Student: What is the target, and where is the site?

Tutor: It is an XRE-family transcriptional regulator from Alphaproteobacteria. An antibody Fv is modelled against one of its helices and the neighbouring loops. Structures and binding verdicts alike are computed predictions, not measurements.

Student: Here are the sequences, numbered sequentially along each chain.

Target: MTIILDTKAVPIGSGNLAQNNNAENSDTQLKAWIVSHIARSMESRGLSQTKAAEIMGLKQPDLSAVLNGKFSGYSAERLARCLSALGNEVKLVVTGAEGSQDSFALGAF

Starting heavy (HC) and light (LC) chains: VH: QVQLVQSGAEVKKPGASVKVSCKASGYTFTESSMHWVRQAPGQGLEWIGEFFIVLSLTNYNEKFKSKATMTVDTSTNTAYMELSSLRSEDTAVYYCASMVFYDDDSFSYYWGQGTLVTVSS VL: DIQMTQSPSSLSASVGDRVTITCSASSSVSSLYWYQQKPGKAPKLLIYDTSKLQSGVPSRFSGSGSGTDYTFTISSLQPEDIATYYCQQVNPLPYTFGQGTKVEIK

Modelled complex:
């Protein structure tokens, strides 16, 4: 799966961000969106929190906290690299005013 | 023991609304997502959407975005799906489903028993 | 939205036969589930993540594929395998099902 973080758009994805202080600022919205992709990737691959945490290089309690909305201590970059570690292709995409695009792949740590 | 128990069959007229419930027990409701799927009589399966409960995030199949509204009540461990502006084409069995992980890294994918919604004039 | 097309729509085979069902995606997908559904029952997950066997599912069931082309196989059809089988892609959103393949015994 390829996940694209577009700096020109609010990253609402195919789902709506719900109230969990996530609507208060764009950083929280971005992190929640990335975390939803982490959760979805785990579900689609049948990965338990223990297995997923090992792949991401996290302790399982830390992943549990992130999945429960406690992710303020993580940068969006760190969360995106965790998503990449799960086998997703994660890119930053910049679209110029004239429609040109350039991208940078975020790898796992 | 994990169970997803859905509300009983409903008969509705075109234009009405219906709210189907799915009560979860035997696992931590907020640690999973709830999916809704429908199946018209003699037809295949259609994914309606999912609700990531702890994040309060919904993902709808665009086909159903103006038809279905998914909500949850974490105090009763119950998921709901409301269908509005019912048409005869909405006649179907509606299922809830959730993936539940166990301590040994295995999981089971539990389905409710289904709720038949019949829309007839 | 990614359209999933199953082939065949139905088949009839003898006990012991190898049965193959294909699922073709309109564009690349990364994960497929395969379900068995018997009349009046909810679907039952058999295969997840394209090729992984769900716990408690007999080893005669298998799945494979990548990109747009996916295959589900019953290596030796048994009487209890009479059912309709569905593929579902589960990445990307929205999730979509194939139209189903009805499997019958001759």
């Amino acid at each position: 799966m390829t996940i694209i973080l577009d700096t020109k758009a609010v990253p609402i994805g195919s789902g709506n961000l719900a109230q969990n202080n996530n609507a208060e600022n764009s950083d929280t919205q971005l992190k929640a969106w990335i975390v939803s992709h982490i959760a979805r990737s785990m579900e689609s691959r049948g990965l338990s929190q223990t297995k997923a945490a090992e792949i991401m290089g996290l302790k399982q309690p830390d992943l549990s906290a992130v999945l429960n909305g406690k992710f303020s201590g993580y940068s969006a970059e760190r969360l995106a690299r965790c998503l990449s570690a799960l086998g997703n292709e994660v890119k930053l995409v910049v679209t110029g005013a004239e429609g040109s695009q350039d991208s940078f792949a975020l790898g796992a740590f | 023991q994990v169970q997803l128990v859905q509300s009983g069959a409903e008969v509705k007229k075109p234009g009405a609304s219906v709210k189907v419930s799915c009560k979860a027990s035997g696992y931590t409701f907020t640690e999973s997502s709830m999916h809704w799927v429908r199946q018209a009589p003699g037809q295949g399966l259609e994914w309606i959407g999912e609700f990531f409960i702890v994040l309060s995030l919904t993902n709808y199949n665009e086909k159903f975005k103006s038809k279905a509204t998914m909500t949850v009540d974490t105090s009763t461990n119950t998921a709901y799906m409301e269908l509005s502006s019912l048409r005869s084409e909405d006649t179907a069995v509606y299922y809830c489903a959730s993936m539940v992980f166990y301590d040994d890294d295995s999981f089971s994918y539990y389905w409710g028993q289904g709720t038949l919604v019949t829309v007839s004039s | 939205d990614i359209q999933m097309t199953q082939s065949p729509s139905s088949l009839s085979a003898s006990v012991g036969d190898r049965v193959t069902i294909t699922c073709s995606a309109s564009s690349s997908v990364s994960s497929l589930y395969w379900y068995q559904q018997k009349p009046g029952k909810a679907p039952k997950l058999l295969i997840y993540d394209t090729s992984k066997l769900q716990s408690g599912v007999p080893s005669r069931f298998s799945g494979s594929g990548s990109g747009t082309d996916y295959t589900f196989t019953i290596s030796s059809l048994q009487p209890e395998d009479i059912a309709t089988y569905y593929c579902q892609q589960v990445n990307p959103l929205p999730y979509t099902f194939g139209q189903g393949t009805k499997v019958e015994i001759k």

What is the expected outcome of HC serine 56 to threonine?

Tutor: Likely comparable to the start, which remains the running best. This CDR-H2 serine only grazes target Ala18, and threonine only grazes Asn16 and Leu17, so the extra methyl seems to add little.

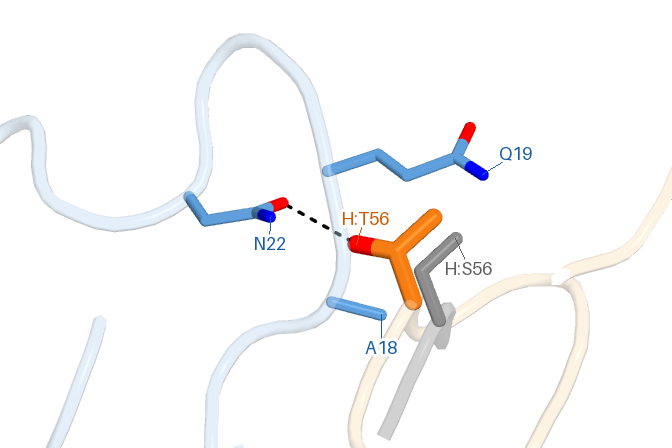
HC serine 56 to threonine near target Ala18, Gln19 and Asn22, with old side chains gray, new ones orange and target residues blue. Here and below, any dashes link polar atoms that lie close in one sampled model; the text counts only contacts that most of the models share.

Student: Does HC phenylalanine 101 to arginine push affinity up or down?

Tutor: Down, by prediction. The CDR-H3 ring lies against target Gly46, Leu47 and Ser48. Arginine trades that packing for a hydrogen bond to the Leu47 backbone, the pose shifts, and HC Asp105 loses target Ser48 and Lys51. A flat ring probably suits this loop better than a flexible, charged chain.

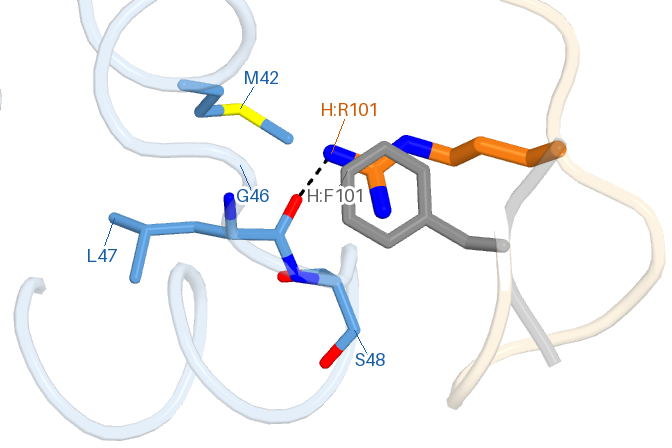
HC phenylalanine 101 to arginine, with target Met42, Gly46, Leu47 and Ser48.

Student: Does LC valine 90 to isoleucine gain or lose affinity?

Tutor: It is predicted to lose affinity. Valine, in CDR-L3, rests against target Ser44. The isoleucine design cannot be placed reliably, so contacts offer no explanation.

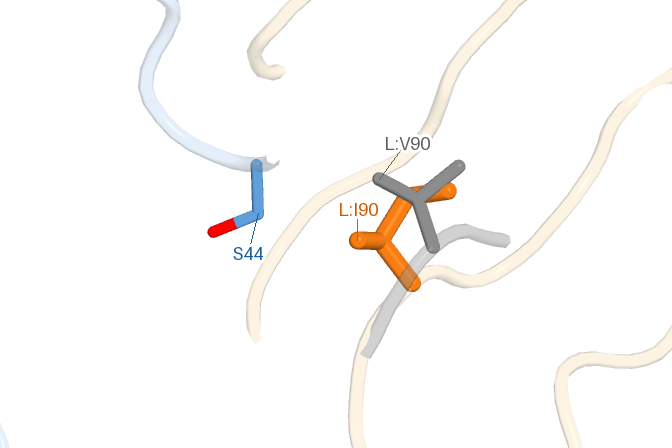
LC valine 90 to isoleucine, with target Ser44.

Student: Weaker or stronger: HC aspartate 105 to threonine with LC aspartate 49 to tryptophan?

Tutor: Much weaker in the model. HC Asp105 hydrogen-bonds to target Ser48 and touches Lys51, while LC Asp49 lies against Arg45. Removing acids beside basic residues may be costly, but the new pose is uncertain and neither substitution can be singled out.

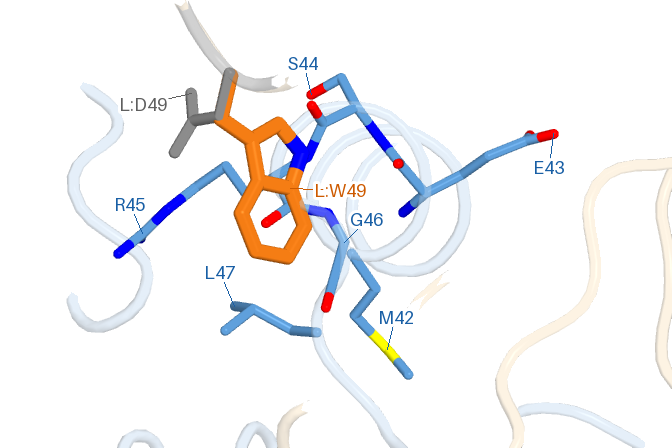
LC aspartate 49 to tryptophan, laid onto the earlier pose, with target Met42 through Leu47.

Student: Is HC leucine 57 to tyrosine favourable or unfavourable?

Tutor: Favourable, the prediction says, and it becomes the running best. Leucine meets only target Leu17. Tyrosine reaches Gly15, Asn16 and Leu17 in the loop, plus Ala32, Trp33 and Ser36 in the helix. The larger ring seems to fill the space between them, and HC Phe51 now touches target Ala18.

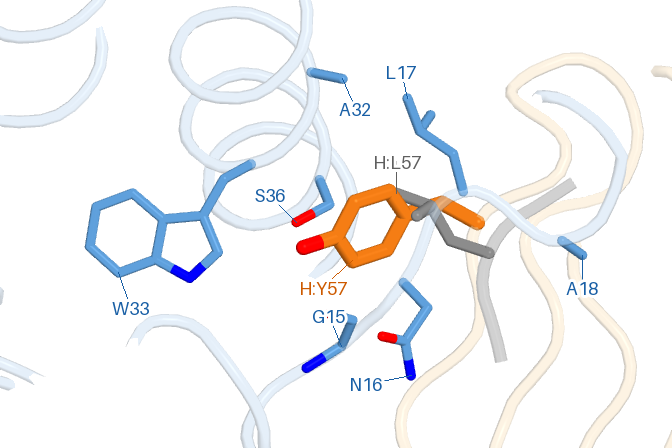
HC leucine 57 to tyrosine, with target Gly15 through Ala18, Ala32, Trp33 and Ser36.

Student: What is expected of HC methionine 99 to asparagine?

Tutor: Binding is likely much impaired. Methionine, in CDR-H3, packs against target Glu43. Asparagine keeps that contact and adds a hydrogen bond, but HC Phe101 loses target Gly46 and HC Asp105 loses its packing against Ser48. Perhaps the longer, nonpolar methionine supports the loop's shape.

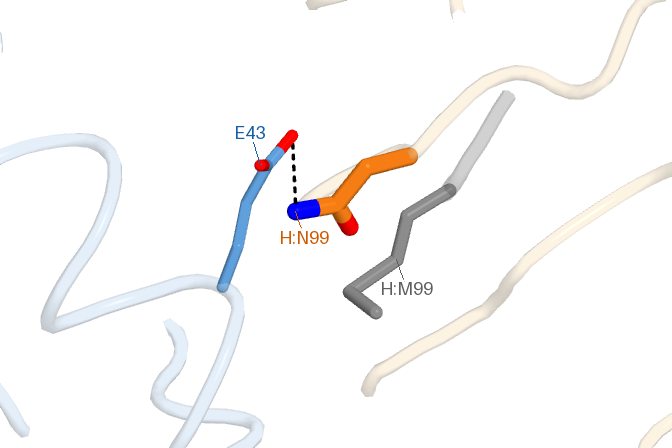
HC methionine 99 to asparagine, with target Glu43.

Student: Which way do HC valine 54 to glycine and leucine 55 to isoleucine push affinity?

Tutor: Up, as modelled, and both join Tyr57 in the running best. Glycine largely gives up valine's contact with target Asn68, while isoleucine keeps leucine's Val35 and Leu67 and adds Ser36. Glycine may let CDR-H2 seat its neighbour better on this mostly nonpolar patch, though the credit cannot be divided.

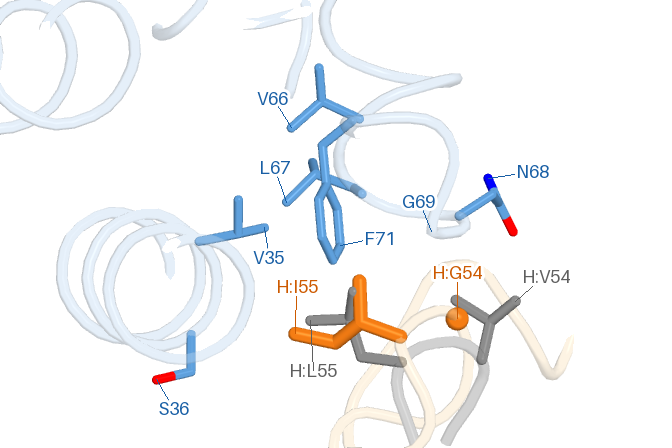
HC valine 54 to glycine and leucine 55 to isoleucine, with target Val35, Ser36, Leu67 and Asn68.

Student: Is affinity gained or lost with HC glutamate 31 to asparagine and LC asparagine 91 to tyrosine?

Tutor: A loss is predicted. HC position 31 goes from brushing target Gln49 to hydrogen-bonding with Asn68. LC position 91, previously without a steady partner, now touches target Met1, His37 and Arg40. HC Phe101 loses target Ser48, but the contacts do not clearly explain the decline.

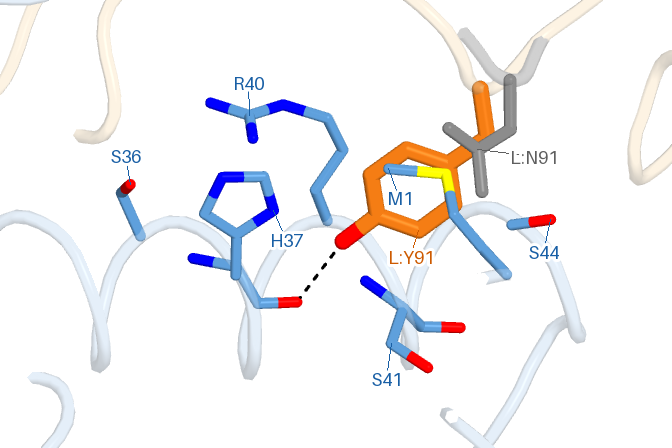
LC asparagine 91 to tyrosine, with target Met1, His37 and Arg40.

Student: Weaker or stronger: HC threonine 58 to serine with phenylalanine 101 to valine?

Tutor: Far weaker, by prediction. Serine keeps the backbone pairing with target Asn16 but drops threonine's additional hydrogen bond there. Valine touches only Ser48, leaving Gly46 and Leu47. That fits a need for the ring, as arginine suggested, although either substitution could contribute.

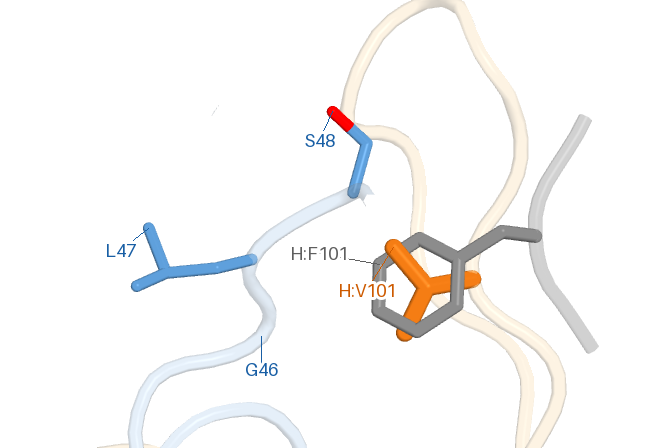
HC phenylalanine 101 to valine, with target Gly46, Leu47 and Ser48.

Student: Are HC phenylalanine 52 to tryptophan and serine 56 to alanine favourable?

Tutor: The pair is predicted to be unfavourable. Tryptophan retains phenylalanine's packing against target Ala39 and Arg40 and adds Glu43. Position 56 loses the backbone hydrogen bond to Ala18 that it makes in the running best. Alanine has the same backbone atoms, so either substitution may have nudged the loop.

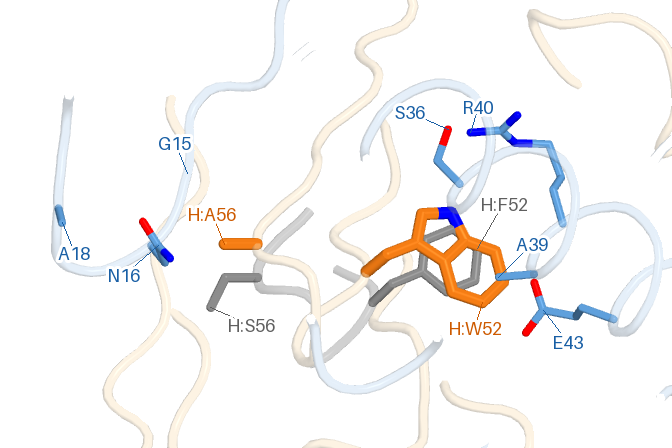
HC phenylalanine 52 to tryptophan and serine 56 to alanine, with target Asn16, Ala18, Ala39, Arg40 and Glu43.

Student: What is expected of HC serine 108 to lysine with LC proline 92 to aspartate?

Tutor: Likely comparable binding, so the running best stands. HC position 108 has no steady target contact either way. LC Pro92 has none either, and aspartate only skims target Arg40, though LC Tyr95 gains a hydrogen bond to it. Both positions appear peripheral.

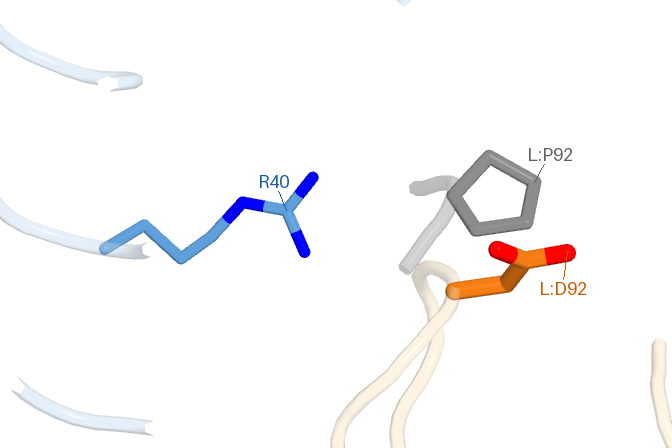
LC proline 92 to aspartate, with target Arg40.

Student: Does HC phenylalanine 107 to leucine move affinity up or down?

Tutor: Down, in the model. The CDR-H3 ring covers target Gly46, whose lack of a side chain probably invites a flat partner. Leucine scarcely reaches it. The pose shifts, and CDR-H2 loses contacts with target Gly15 and Ala18, which new CDR-H1 hydrogen bonds apparently cannot offset.

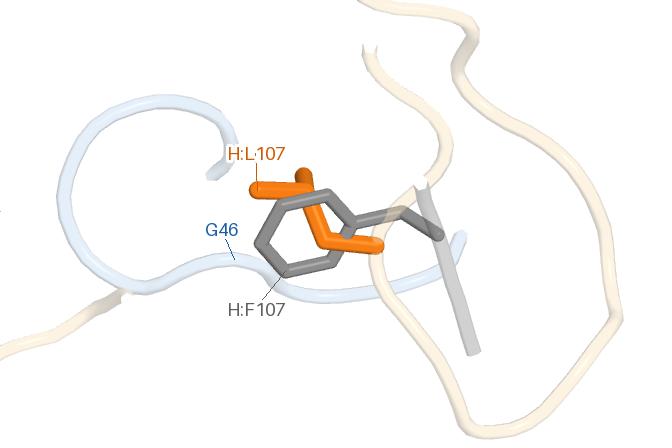
HC phenylalanine 107 to leucine, with target Gly46.

Student: Does LC valine 90 to leucine gain or lose affinity?

Tutor: Neither; predicted affinity is conserved, and valine stays. Leucine also packs against target Ser44. Size alone therefore seems not to explain the isoleucine result; shape may matter, though that design had a different CDR-H2.

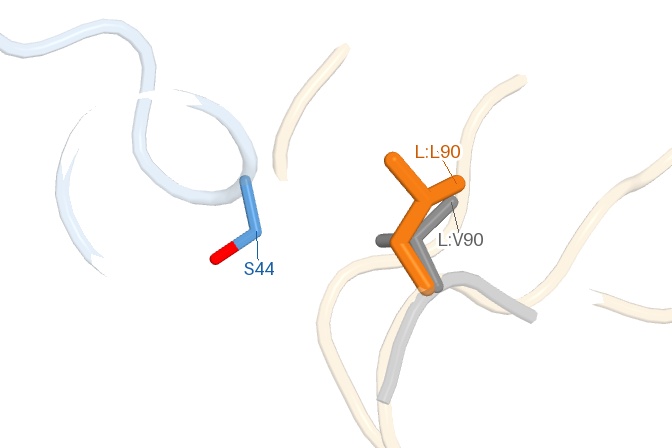
LC valine 90 to leucine, with target Ser44.

Student: Weaker or stronger: HC glycine 54 to proline with LC lysine 52 to methionine?

Tutor: Neither, by prediction, so neither is kept. Proline packs against target Asn68, which glycine only brushes, and methionine gives up lysine's faint contact with Arg45. HC Ile55 gains target Ala32 and Asn68 but loses Val35, while HC Ser33 loses its bond to Glu43. Gains and losses may cancel.

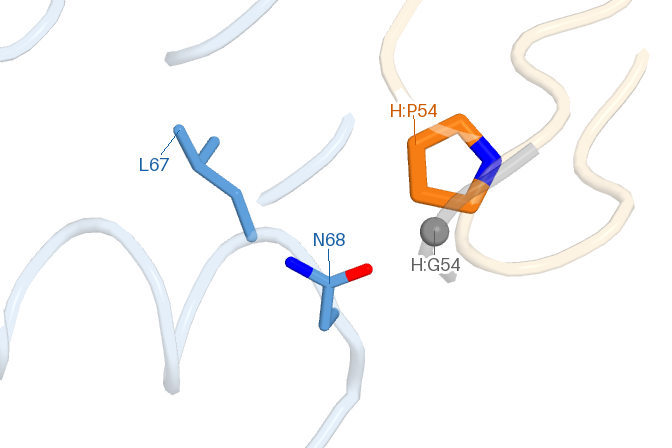
HC glycine 54 to proline, with target Leu67 and Asn68.

Student: Is LC aspartate 49 to lysine with LC tyrosine 95 to threonine favourable or unfavourable?

Tutor: Unfavourable, as computed. Lysine still touches target Arg45 but replaces a complementary charge with a like one. Threonine loses tyrosine's packing against Arg40. Either could account for the drop.

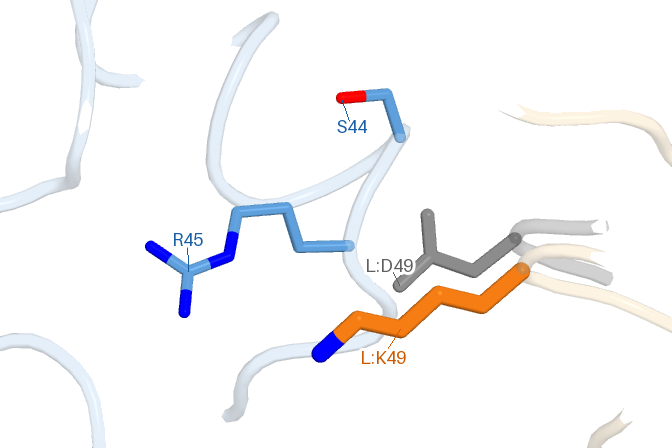
LC aspartate 49 to lysine, with target Ser44 and Arg45.

Student: What is expected of HC isoleucine 55 to leucine with tyrosine 57 to leucine?

Tutor: Likely impaired binding. Position 55 keeps target Val35 and Leu67 but loses Ser36. Leu57 retains only Ala32 and Ser36, and lacks tyrosine's hydrogen bond to the Gly15 backbone. The pose shifts, and CDR-H2 loses its backbone pairing with target Asn16 and Ala18. Tyrosine may anchor that pairing, though both positions change here.

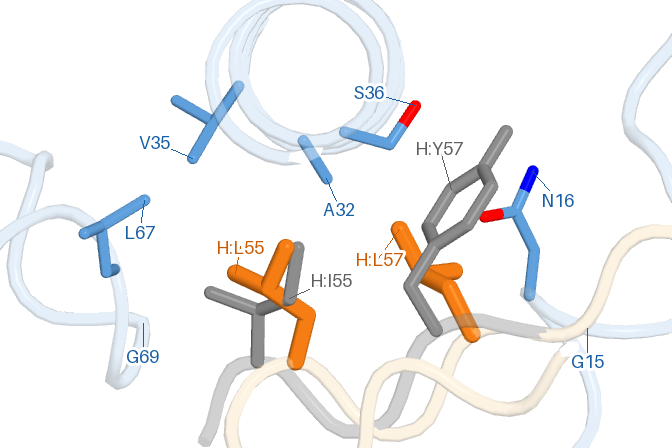
HC isoleucine 55 to leucine and tyrosine 57 to leucine, with target Gly15, Asn16, Ala32, Val35, Ser36 and Leu67.

Student: Which design is best overall?

Tutor: The one carrying HC valine 54 to glycine, leucine 55 to isoleucine and leucine 57 to tyrosine. It is predicted to bind far better than the start, with a confidently modelled interface.

Final sequences: VH: QVQLVQSGAEVKKPGASVKVSCKASGYTFTESSMHWVRQAPGQGLEWIGEFFIGISYTNYNEKFKSKATMTVDTSTNTAYMELSSLRSEDTAVYYCASMVFYDDDSFSYYWGQGTLVTVSS VL: DIQMTQSPSSLSASVGDRVTITCSASSSVSSLYWYQQKPGKAPKLLIYDTSKLQSGVPSRFSGSGSGTDYTFTISSLQPEDIATYYCQQVNPLPYTFGQGTKVEIK

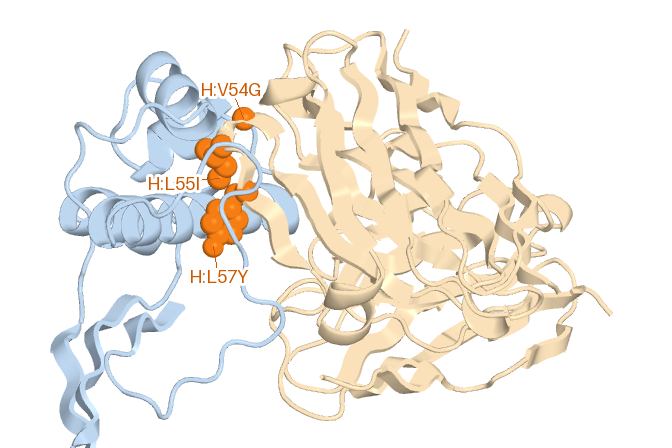
The final complex, with the target pale blue, the binder pale orange and side chains differing from the start as orange spheres.

Student: So what does this target want from a binder?

Tutor: The predictions favour tyrosine at HC 57, bridging the target's Gly15 to Leu17 loop and its helix, with HC Ser56 and Thr58 pairing along that loop's backbone. Nearby, they favour nonpolar HC Ile55 against target Val35 and Leu67, together with Gly54.

They also favour aromatic rings at HC 101 and 107 over the target's Gly46 region, and methionine at HC 99 against Glu43, which HC Ser33 and His35 hydrogen-bond. With less certainty, they support keeping HC Asp105 and LC Asp49 beside target Lys51 and Arg45, and HC Phe52 and LC Tyr95 against Arg40.

They argue against isoleucine at LC 90, positive charge beside target Arg45, shrinking the CDR-H3 rings, and trading established packing for a new hydrogen bond.